A leucine ended the target chain, beside a tryptophan and an aspartate, giving the site a greasy tip with a negative charge nearby. The target was phospholipase A from Thiolapillus sp., possibly a single domain of it, and the binder was a nanobody. All structures and binding changes here were computed, not measured in the lab.

Target sequence: MRFYNDFEFLGMRNVLNDIGIVHQSNGRSGSLSRSWNRVYARFVFESGNLAFAVQPWYRIRENKKNDDNPDIEDYLGNFEFQGAYRWGAHEFGLMFRNNLDFDVNRGAAQLDWSFPIHGRLRGYVQWFNGYGESLIDYNENVNSFGVGVKLTDWL

Starting nanobody: QVQLQESGGGLVQAGGSLRLSCAASGYGDIFYRMGWYRQAPGKEREFVAAIRLGGSATYADSVKGRFTISRDNAKNTVYLQMNSLKPEDTAVYYCAARSPFSPAKYYWGQGTQVTVSS

Modelled complex:
């Protein structure tokens, strides 16, 4: 269910709200199988060249016999934060998760930077650190870098 | 899965008007930036107009003053009102969507043909 409003909070305009159910799985079998279901809410805010989104969720648990990944929330937590900032032709992105367990803290962060090179040619770099880079390896702590170039129109 | 469906294309005489629509469907993704690109035969795809979730719009110089982009967030639909059409506007018009939070990921529609006769 989606709705929007024109409502300011702490200098930020809440521009979209969404409530839904999501199923995520990797389609594999046996010890490689991963799946979970969530009821989520997503709140999107804007302020000038900044955009933020906060997406909390509640896991709909399976029976223990059918639960391929009973500890997935210990690694992925119960929310995701996203930020985006545009500075001229430069675009920056942030994703953040944290389990908010201050005894055994786990989380993830991703930083993105897209920049002009020449004409329609754009470069980008991405850095990911933490858990949940993929569903199969939700419980693996990784440190990943990506670089690339694209020939894209600005949107 | 995310789908973008364009409609409203067709044949129109120069000086006429058309209104394109693009309805976005899919789960888990909210399109914060939506827009239109076009591609004429033998030419590269070019930017036409974009609109953010909050309503801020950007236009290519070639269409400023003639085209107006708008959106209905409740329907997750974006519109392109094209007035004072010229034969040079003849192209396949593609709806595009992008999350500001994932700068490298674009979603595209199948396109809708706009033909402006002189």
């Amino acid at each position: 269910m989606r709705f929007y409003n024109d409502f300011e909070f702490l200098g930020m305009r809440n521009v979209l709200n969404d409530i839904g159910i999501v199923h995520q799985s990797n389609g594999r079998s046996g010890s490689l199988s991963r799946s979970w279901n969530r009821v989520y809410a997503r709140f999107v805010f804007e302020s000038g060249n900044l955009a933020f989104a906060v997406q909390p969720w509640y896991r709909i648990r399976e029976n223990k016999k059918n639960d391929d990944n009973p500890d997935i929330e210990d690694y992925l937590g119960n929310f995701e934060f996203q930020g985006a900032y545009r500075w001229g032709a430069h675009e920056f992105g942030l994703m953040f998760r944290n389990n908010l367990d201050f005894d055994v803290n786990r989380g993830a962060a991703q930083l993105d930077w897209s920049f002009p090179i020449h004409g329609r040619l754009r470069g980008y770099v991405q850095w990911f650190n933490g858990y949940g880079e993929s569903l199969i390896d939700y419980n693996e702590n990784v440190n990943s870098f990506g670089v690339g170039v694209k020939l894209t129109d600005w949107l | 899965q995310v789908q973008l469906q364009e409609s409203g294309g067709g044949l129109v005489q120069a000086g006429g008007s058309l209104r394109l629509s693009c309805a976005a469907s899919g789960y888990g993704d909210i399109f914060y930036r939506m827009g239109w690109y076009r591609q004429a035969p033998g030419k590269e795809r070019e930017f036409v107009a974009a609109i953010r979730l909050g309503g801020s719009a950007t236009y290519a110089d070639s269409v400023k003053g003639r085209f107006t982009i708008s959106r209905d967030n409740a329907k997750n639909t974006v519109y392109l009102q094209m007035n004072s059409l010229k034969p040079e506007d003849t192209a396949v018009y593609y709806c595009a969507a992008r999350s500001p939070f994932s700068p490298a990921k674009y979603y595209w529609g199948q396109g809708t043909q706009v033909t402006v006769s002189s």

Numbering ran sequentially along each chain, without an antibody scheme. At the start, the binder's CDR3 and framework gathered around that terminal target residue, Leu155, while CDR1 and CDR2 reached target Leu16. Each variant was built on the best design so far, called the baseline.

## Variant 1: position 96

With asparagine in place of Ala96 in CDR3, predicted binding was weaker than for the baseline. The alanine had only grazed target Leu155, and the variant could not be docked with confidence. A larger polar group may have fitted poorly, but the contacts did not show why.

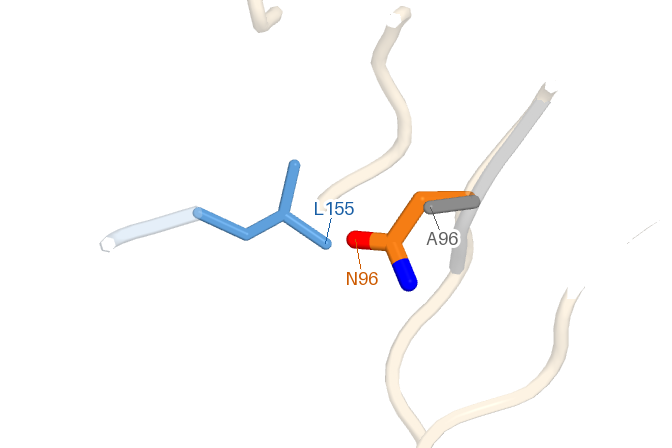
Asparagine in place of Ala96 near target Leu155, overlaid on the earlier pose, with the old side chain gray, the new one orange and target residues blue. These views use one predicted model apiece and draw its polar contacts as dashes; only those that persist from model to model count as bonds in the text.

## Variant 2: position 103

Leucine in place of Pro103 in CDR3 was predicted to leave the binder better able to bind. Proline had rested against target Asp112. Leucine also reached target Glu91, Ser114 and Tyr124, and its backbone hydrogen-bonded to Lys150. Its longer reach and freer backbone probably helped, and it was carried forward.

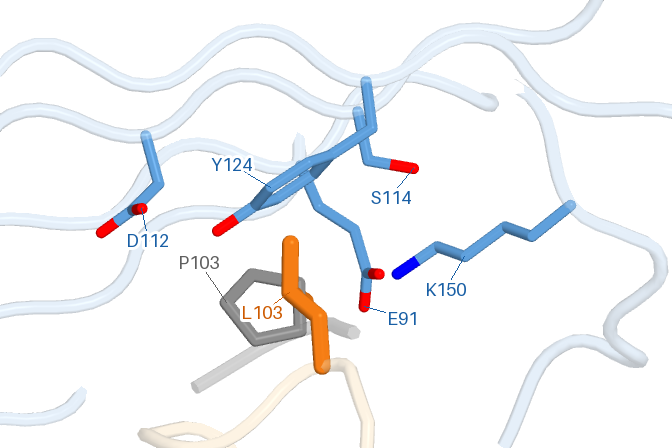
Leucine in place of Pro103, with target Glu91, Asp112, Ser114, Tyr124 and Lys150.

## Variant 3: positions 52 and 100

For lysine in place of Arg52 (CDR2) and leucine in place of Pro100 (CDR3), the predicted change in binding was an increase. The binder shifted. Lysine made no lasting contact, giving up a hydrogen bond to target Gly48 but also a like-charge approach to target Arg86. Leucine kept proline's contact with target Ala51 and added a backbone hydrogen bond to Arg86. Either could have helped, and both were kept.

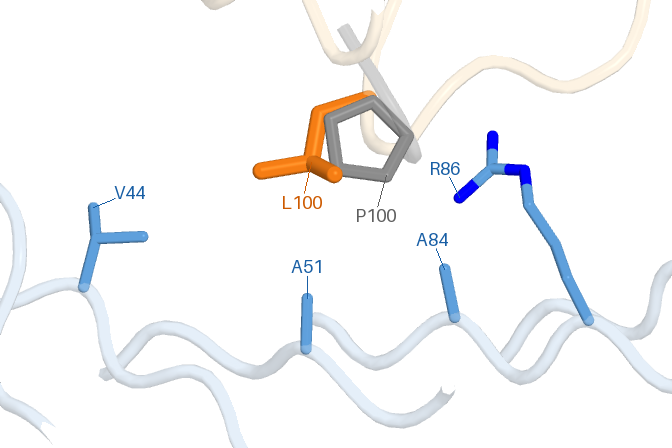
Leucine in place of Pro100, with target Val44, Ala51, Ala84 and Arg86.

## Variant 4: positions 29, 98, 100 and 104

With asparagine in place of both Asp29 (CDR1) and Arg98, arginine in place of Leu100 and leucine in place of Ala104 (all CDR3), predicted binding was far weaker. No reliable pose emerged. Losing Arg98's salt bridge to target Glu91, or bringing positive charge near target Arg86, might have been responsible.

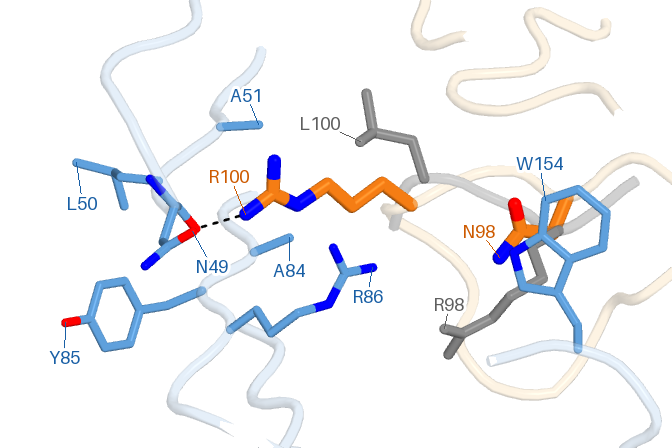
Arginine in place of Leu100 and asparagine in place of Arg98, with target Ala51, Ala84, Arg86 and Trp154.

## Variant 5: positions 30, 101, 103 and 104

Valine in place of Ile30 (CDR1), glycine in place of Leu103 and arginine in place of both Phe101 and Ala104 were predicted to improve binding. The pose moved. Arg104 left alanine's contacts with target Tyr124 and Lys150 for packing on Glu91 and a salt bridge with Asp112. Val30 added target Val44 to Leu16 and Arg42, and binder Tyr32 hydrogen-bonded to Glu91.

These gains apparently outweighed the costs: Gly103 gave up leucine's packing, and Arg101 traded a broad contact around target Ala53 for a like-charge approach to Arg42. The whole set entered the baseline.

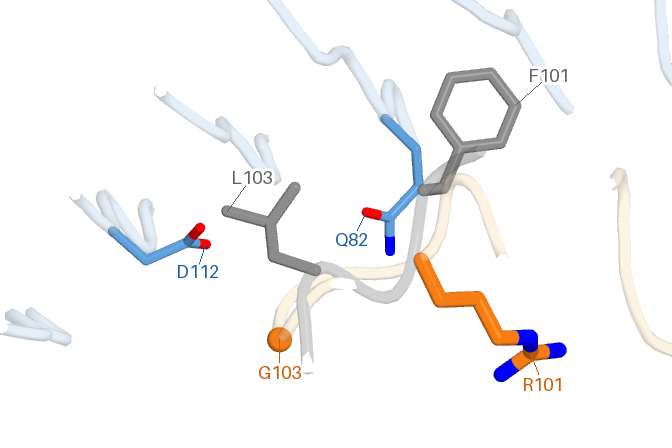
Glycine in place of Leu103 and arginine in place of Phe101, with target Gln82 and Asp112 and the old binder overlaid on the new pose.

## Variant 6: positions 35 and 53

For serine in place of Gly35 (CDR1) and threonine in place of Leu53 (CDR2), the predicted change was a large decrease. Serine lost glycine's faint touch on target Leu155, while threonine kept target Val15 and Glu46 and added Leu16. These small changes explained little, though binder Tyr32 also lost its hydrogen bond to target Glu91.

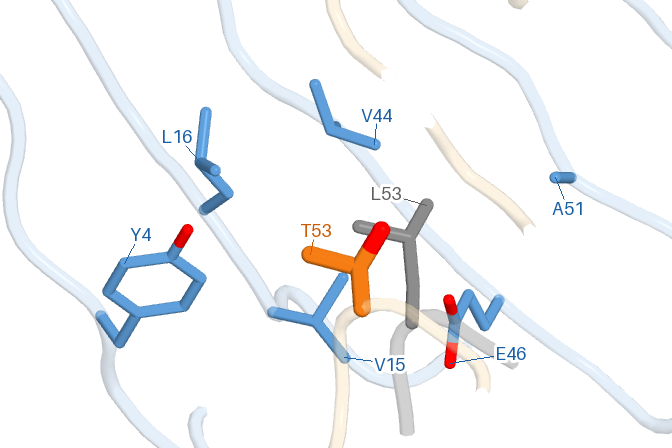
Threonine in place of Leu53, with target Val15, Leu16 and Glu46.

## Variant 7: positions 33 and 106

With asparagine in place of Arg33 (CDR1) and arginine in place of Tyr106 (CDR3), predicted binding was weaker. Both original residues had packed against target Leu155, and neither replacement did. Arg106 formed a salt bridge with target Asp153, but binder Arg45 lost its own, so the charge pairing seemed merely to change hands.

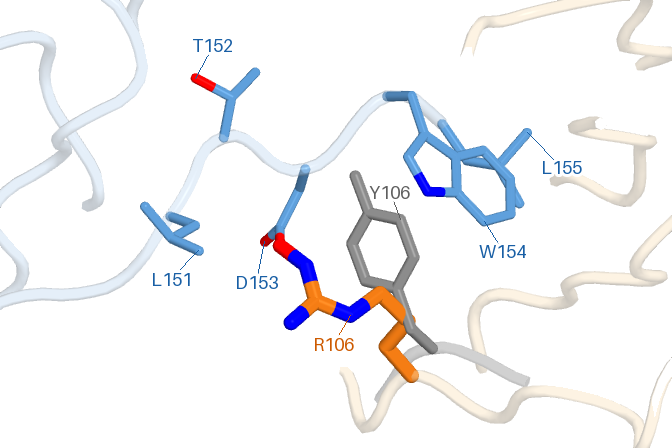
Arginine in place of Tyr106, with target Asp153, Trp154 and Leu155.

## Variant 8: position 30

Proline in place of Val30 was predicted to leave the binder much less able to bind. It kept target Leu16 and reached Arg2, but let go of Arg42 and Val44. Binder Gly28 also lost its backbone hydrogen bond to Arg42, suggesting that the rigid ring had reshaped CDR1.

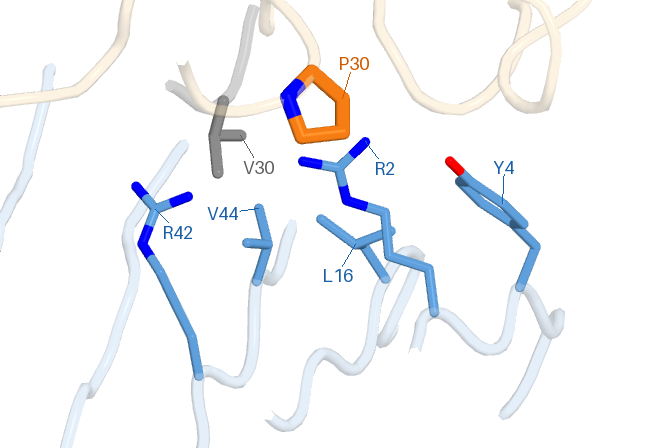
Proline in place of Val30, with target Arg2, Leu16, Arg42 and Val44.

## Variant 9: positions 100, 101, 102 and 106

For methionine in place of Leu100, phenylalanine in place of Arg101, glutamate in place of Ser102 and leucine in place of Tyr106, all in CDR3, the predicted change was an increase. Flexible Met100 kept target Ala51, Phe52 and Ala53, exchanging Gly83 and Ala84 for Val44. Phe101 packed against target Arg42, Ala53 and Gln82, plausibly relieving repulsion between the arginines.

Glu102 lost serine's hydrogen bonds to target Gln82. Leu106 lost tyrosine's to target Asp153 but still packed there and on Leu155. All were carried forward, their separate effects unknown.

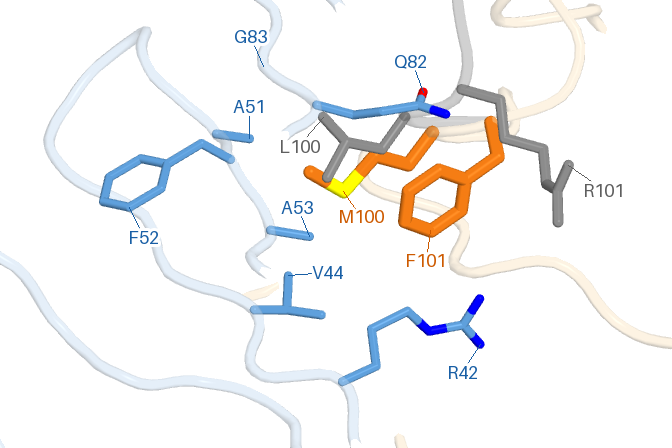
Methionine in place of Leu100 and phenylalanine in place of Arg101, with target Arg42, Val44, Ala51, Ala53 and Gln82.

## Variant 10: positions 32, 35, 101 and 104

With leucine in place of Tyr32 (CDR1), arginine in place of Gly35, isoleucine in place of Phe101 and lysine in place of Arg104, predicted binding was far weaker. The aliphatic replacements only skimmed surfaces the rings had covered, and Tyr32's hydrogen bond disappeared. Lys104 paired with target Asp112 alone, whereas arginine had by then also bridged Glu91. Arg35 paired with Glu91, but sat near positive target Arg86.

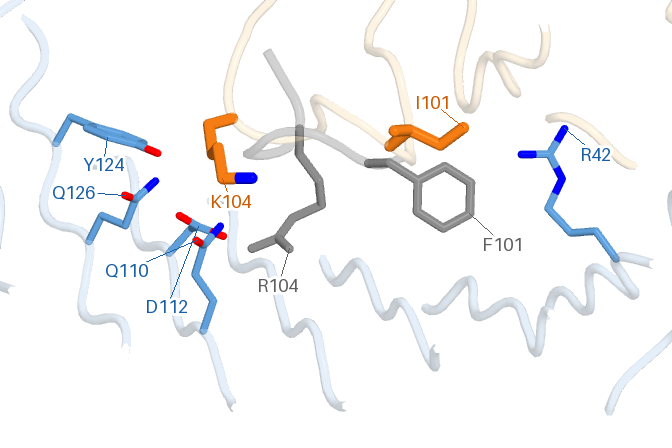
Lysine in place of Arg104 and isoleucine in place of Phe101, with target Arg42 and Asp112 and the old binder overlaid on the new pose.

## Variant 11: positions 32, 33, 96 and 106

Asparagine in place of Tyr32, leucine in place of Arg33, valine in place of Ala96 and arginine in place of Leu106 were predicted to impair binding greatly. Leu33 still touched target Leu155, but Asn32 and Val96 made no stable contact, and Arg106 merely brushed the target's tail. The binder shifted, perhaps for want of the tyrosine and leucine packing.

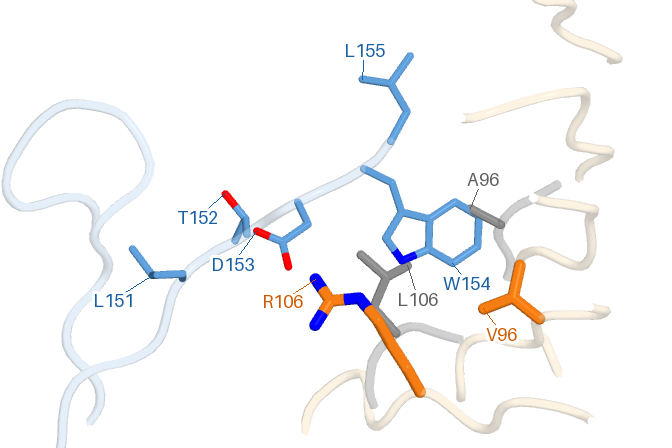
Arginine in place of Leu106 and valine in place of Ala96, with target Leu151 through Leu155.

## Variant 12: positions 53, 96, 97 and 106

For tryptophan in place of Leu53, lysine in place of Ala96, glycine in place of Ala97 (CDR3) and proline in place of Leu106, the predicted change was a large decrease. The model found no dependable pose. Added bulk near target Val15 or Leu155, or an altered CDR3 backbone, could have been the cause.

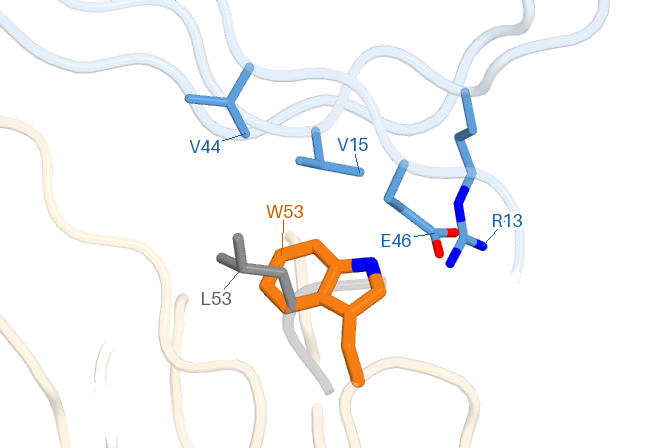
Tryptophan in place of Leu53, with target Arg13, Val15, Val44 and Glu46.

## Variant 13: positions 54 and 101

With proline in place of Gly54 (CDR2) and tryptophan in place of Phe101, predicted binding was far weaker. Glycine's backbone had hydrogen-bonded to target Arg13 and Glu46, an arrangement that proline, lacking an amide hydrogen, may not have supported. The binder docked differently, with Pro54 near target Ala51 and Trp101 moved from target Arg42 toward Asp112.

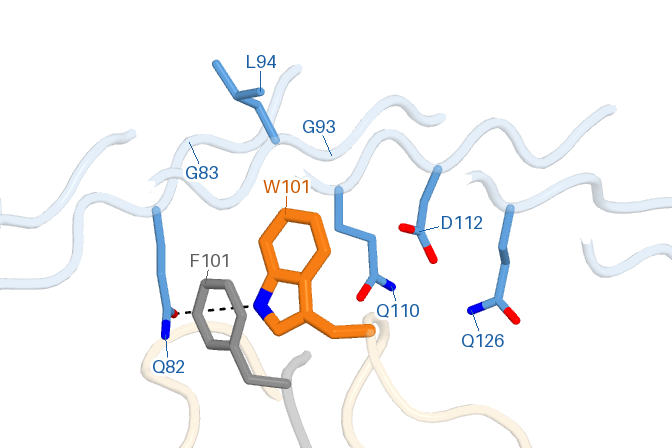
Tryptophan in place of Phe101, with target Gln82, Gly93, Leu94 and Asp112 and the old binder overlaid on the new pose.

## Variant 14: positions 50, 54, 97 and 104

Methionine in place of Ala50 (CDR2), asparagine in place of Gly54, aspartate in place of Ala97 and histidine in place of Arg104 were predicted to reduce binding. Met50 packed more closely on target Leu155, but Asn54 and Asp97 held no contact in the shifted pose. Histidine, shorter and mostly neutral, lay against target Tyr124 without arginine's salt bridges.

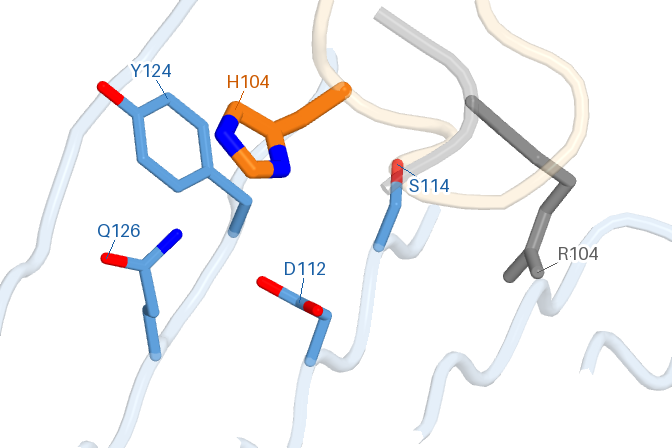
Histidine in place of Arg104, with target Asp112, Ser114 and Tyr124 and the old binder overlaid on the new pose.

## Variant 15: position 33

For glycine in place of Arg33, the predicted change was a large decrease. Despite its like charge, the arginine had packed against target Arg86 as well as Leu155. Without it the binder shifted, and neighbouring Tyr32 lost target Ala51 and Glu91. The long side chain's support probably outweighed any repulsion.

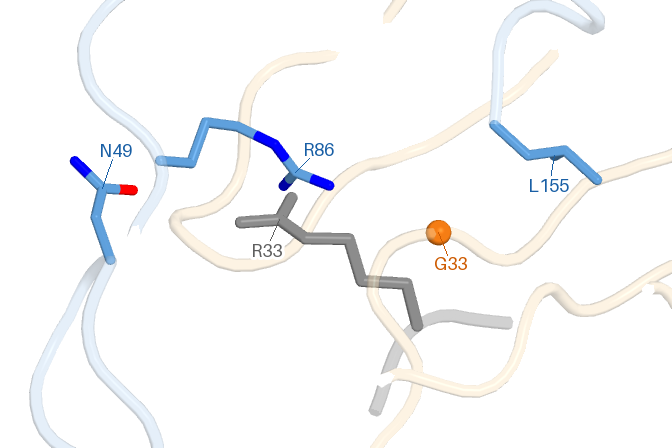
Glycine in place of Arg33, with target Asn49, Arg86 and Leu155.

## Variant 16: position 105

With threonine in place of Lys105 in CDR3, predicted binding was about the same. Neither side chain made lasting contact with the target, which likely explained the tolerance. The baseline was retained.

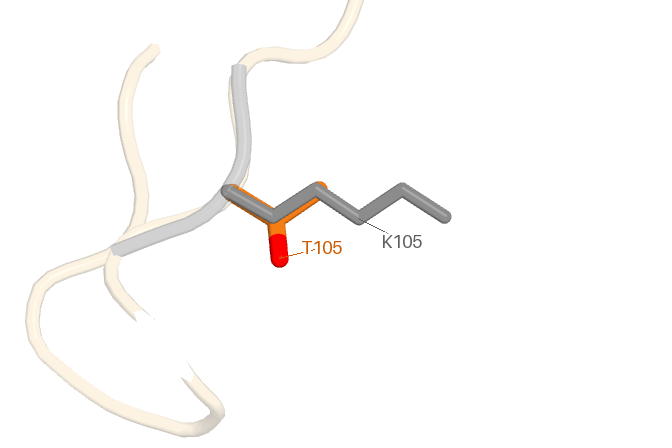
Threonine in place of Lys105, with no target residue near enough to draw.

## The resulting design

Variant 9 was the best overall, with a confidently modelled interface and far stronger predicted binding than the start. It differed by Val30, Lys52, Met100, Glu102, Gly103, Arg104 and Leu106.

Final sequence: QVQLQESGGGLVQAGGSLRLSCAASGYGDVFYRMGWYRQAPGKEREFVAAIKLGGSATYADSVKGRFTISRDNAKNTVYLQMNSLKPEDTAVYYCAARSMFEGRKLYWGQGTQVTVSS

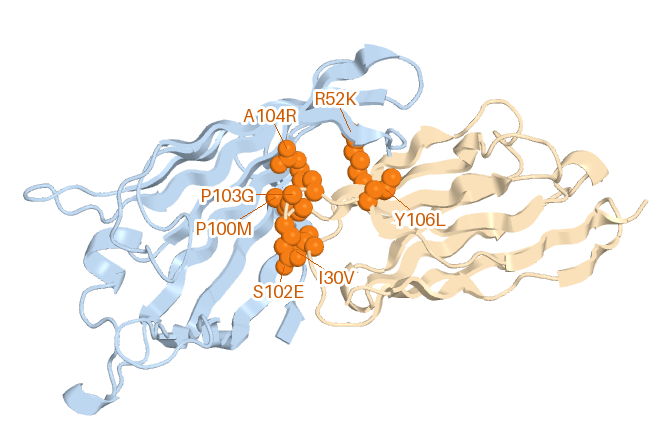
The final complex, with the target pale blue, the binder pale orange and side chains differing from the start as orange spheres.

The predictions favored nonpolar cover for the target's strands: binder Val30 on Leu16 and Val44, Leu53 on Val15, and Met100 around Ala51. They also favored aromatic rings, with binder Phe101 against target Arg42 and Tyr32 over Ala51 and Ala84, its hydroxyl well suited to Glu91. Binder Arg104 matched the acidic pair Glu91 and Asp112. At the target's tail, binder Arg33, Tyr37 and Leu106 enclosed Leu155, while Arg45 paired with Asp153 and Arg98 bonded to the backbone.

The clearest things to avoid, each tested alone, were proline at binder position 30, glycine at 33 and asparagine at 96. Grouped replacements suggested, less firmly, keeping Gly54 for its backbone bonds to target Arg13 and Glu46, keeping the ring at 32 and the arginine at 104, and avoiding arginine at 106.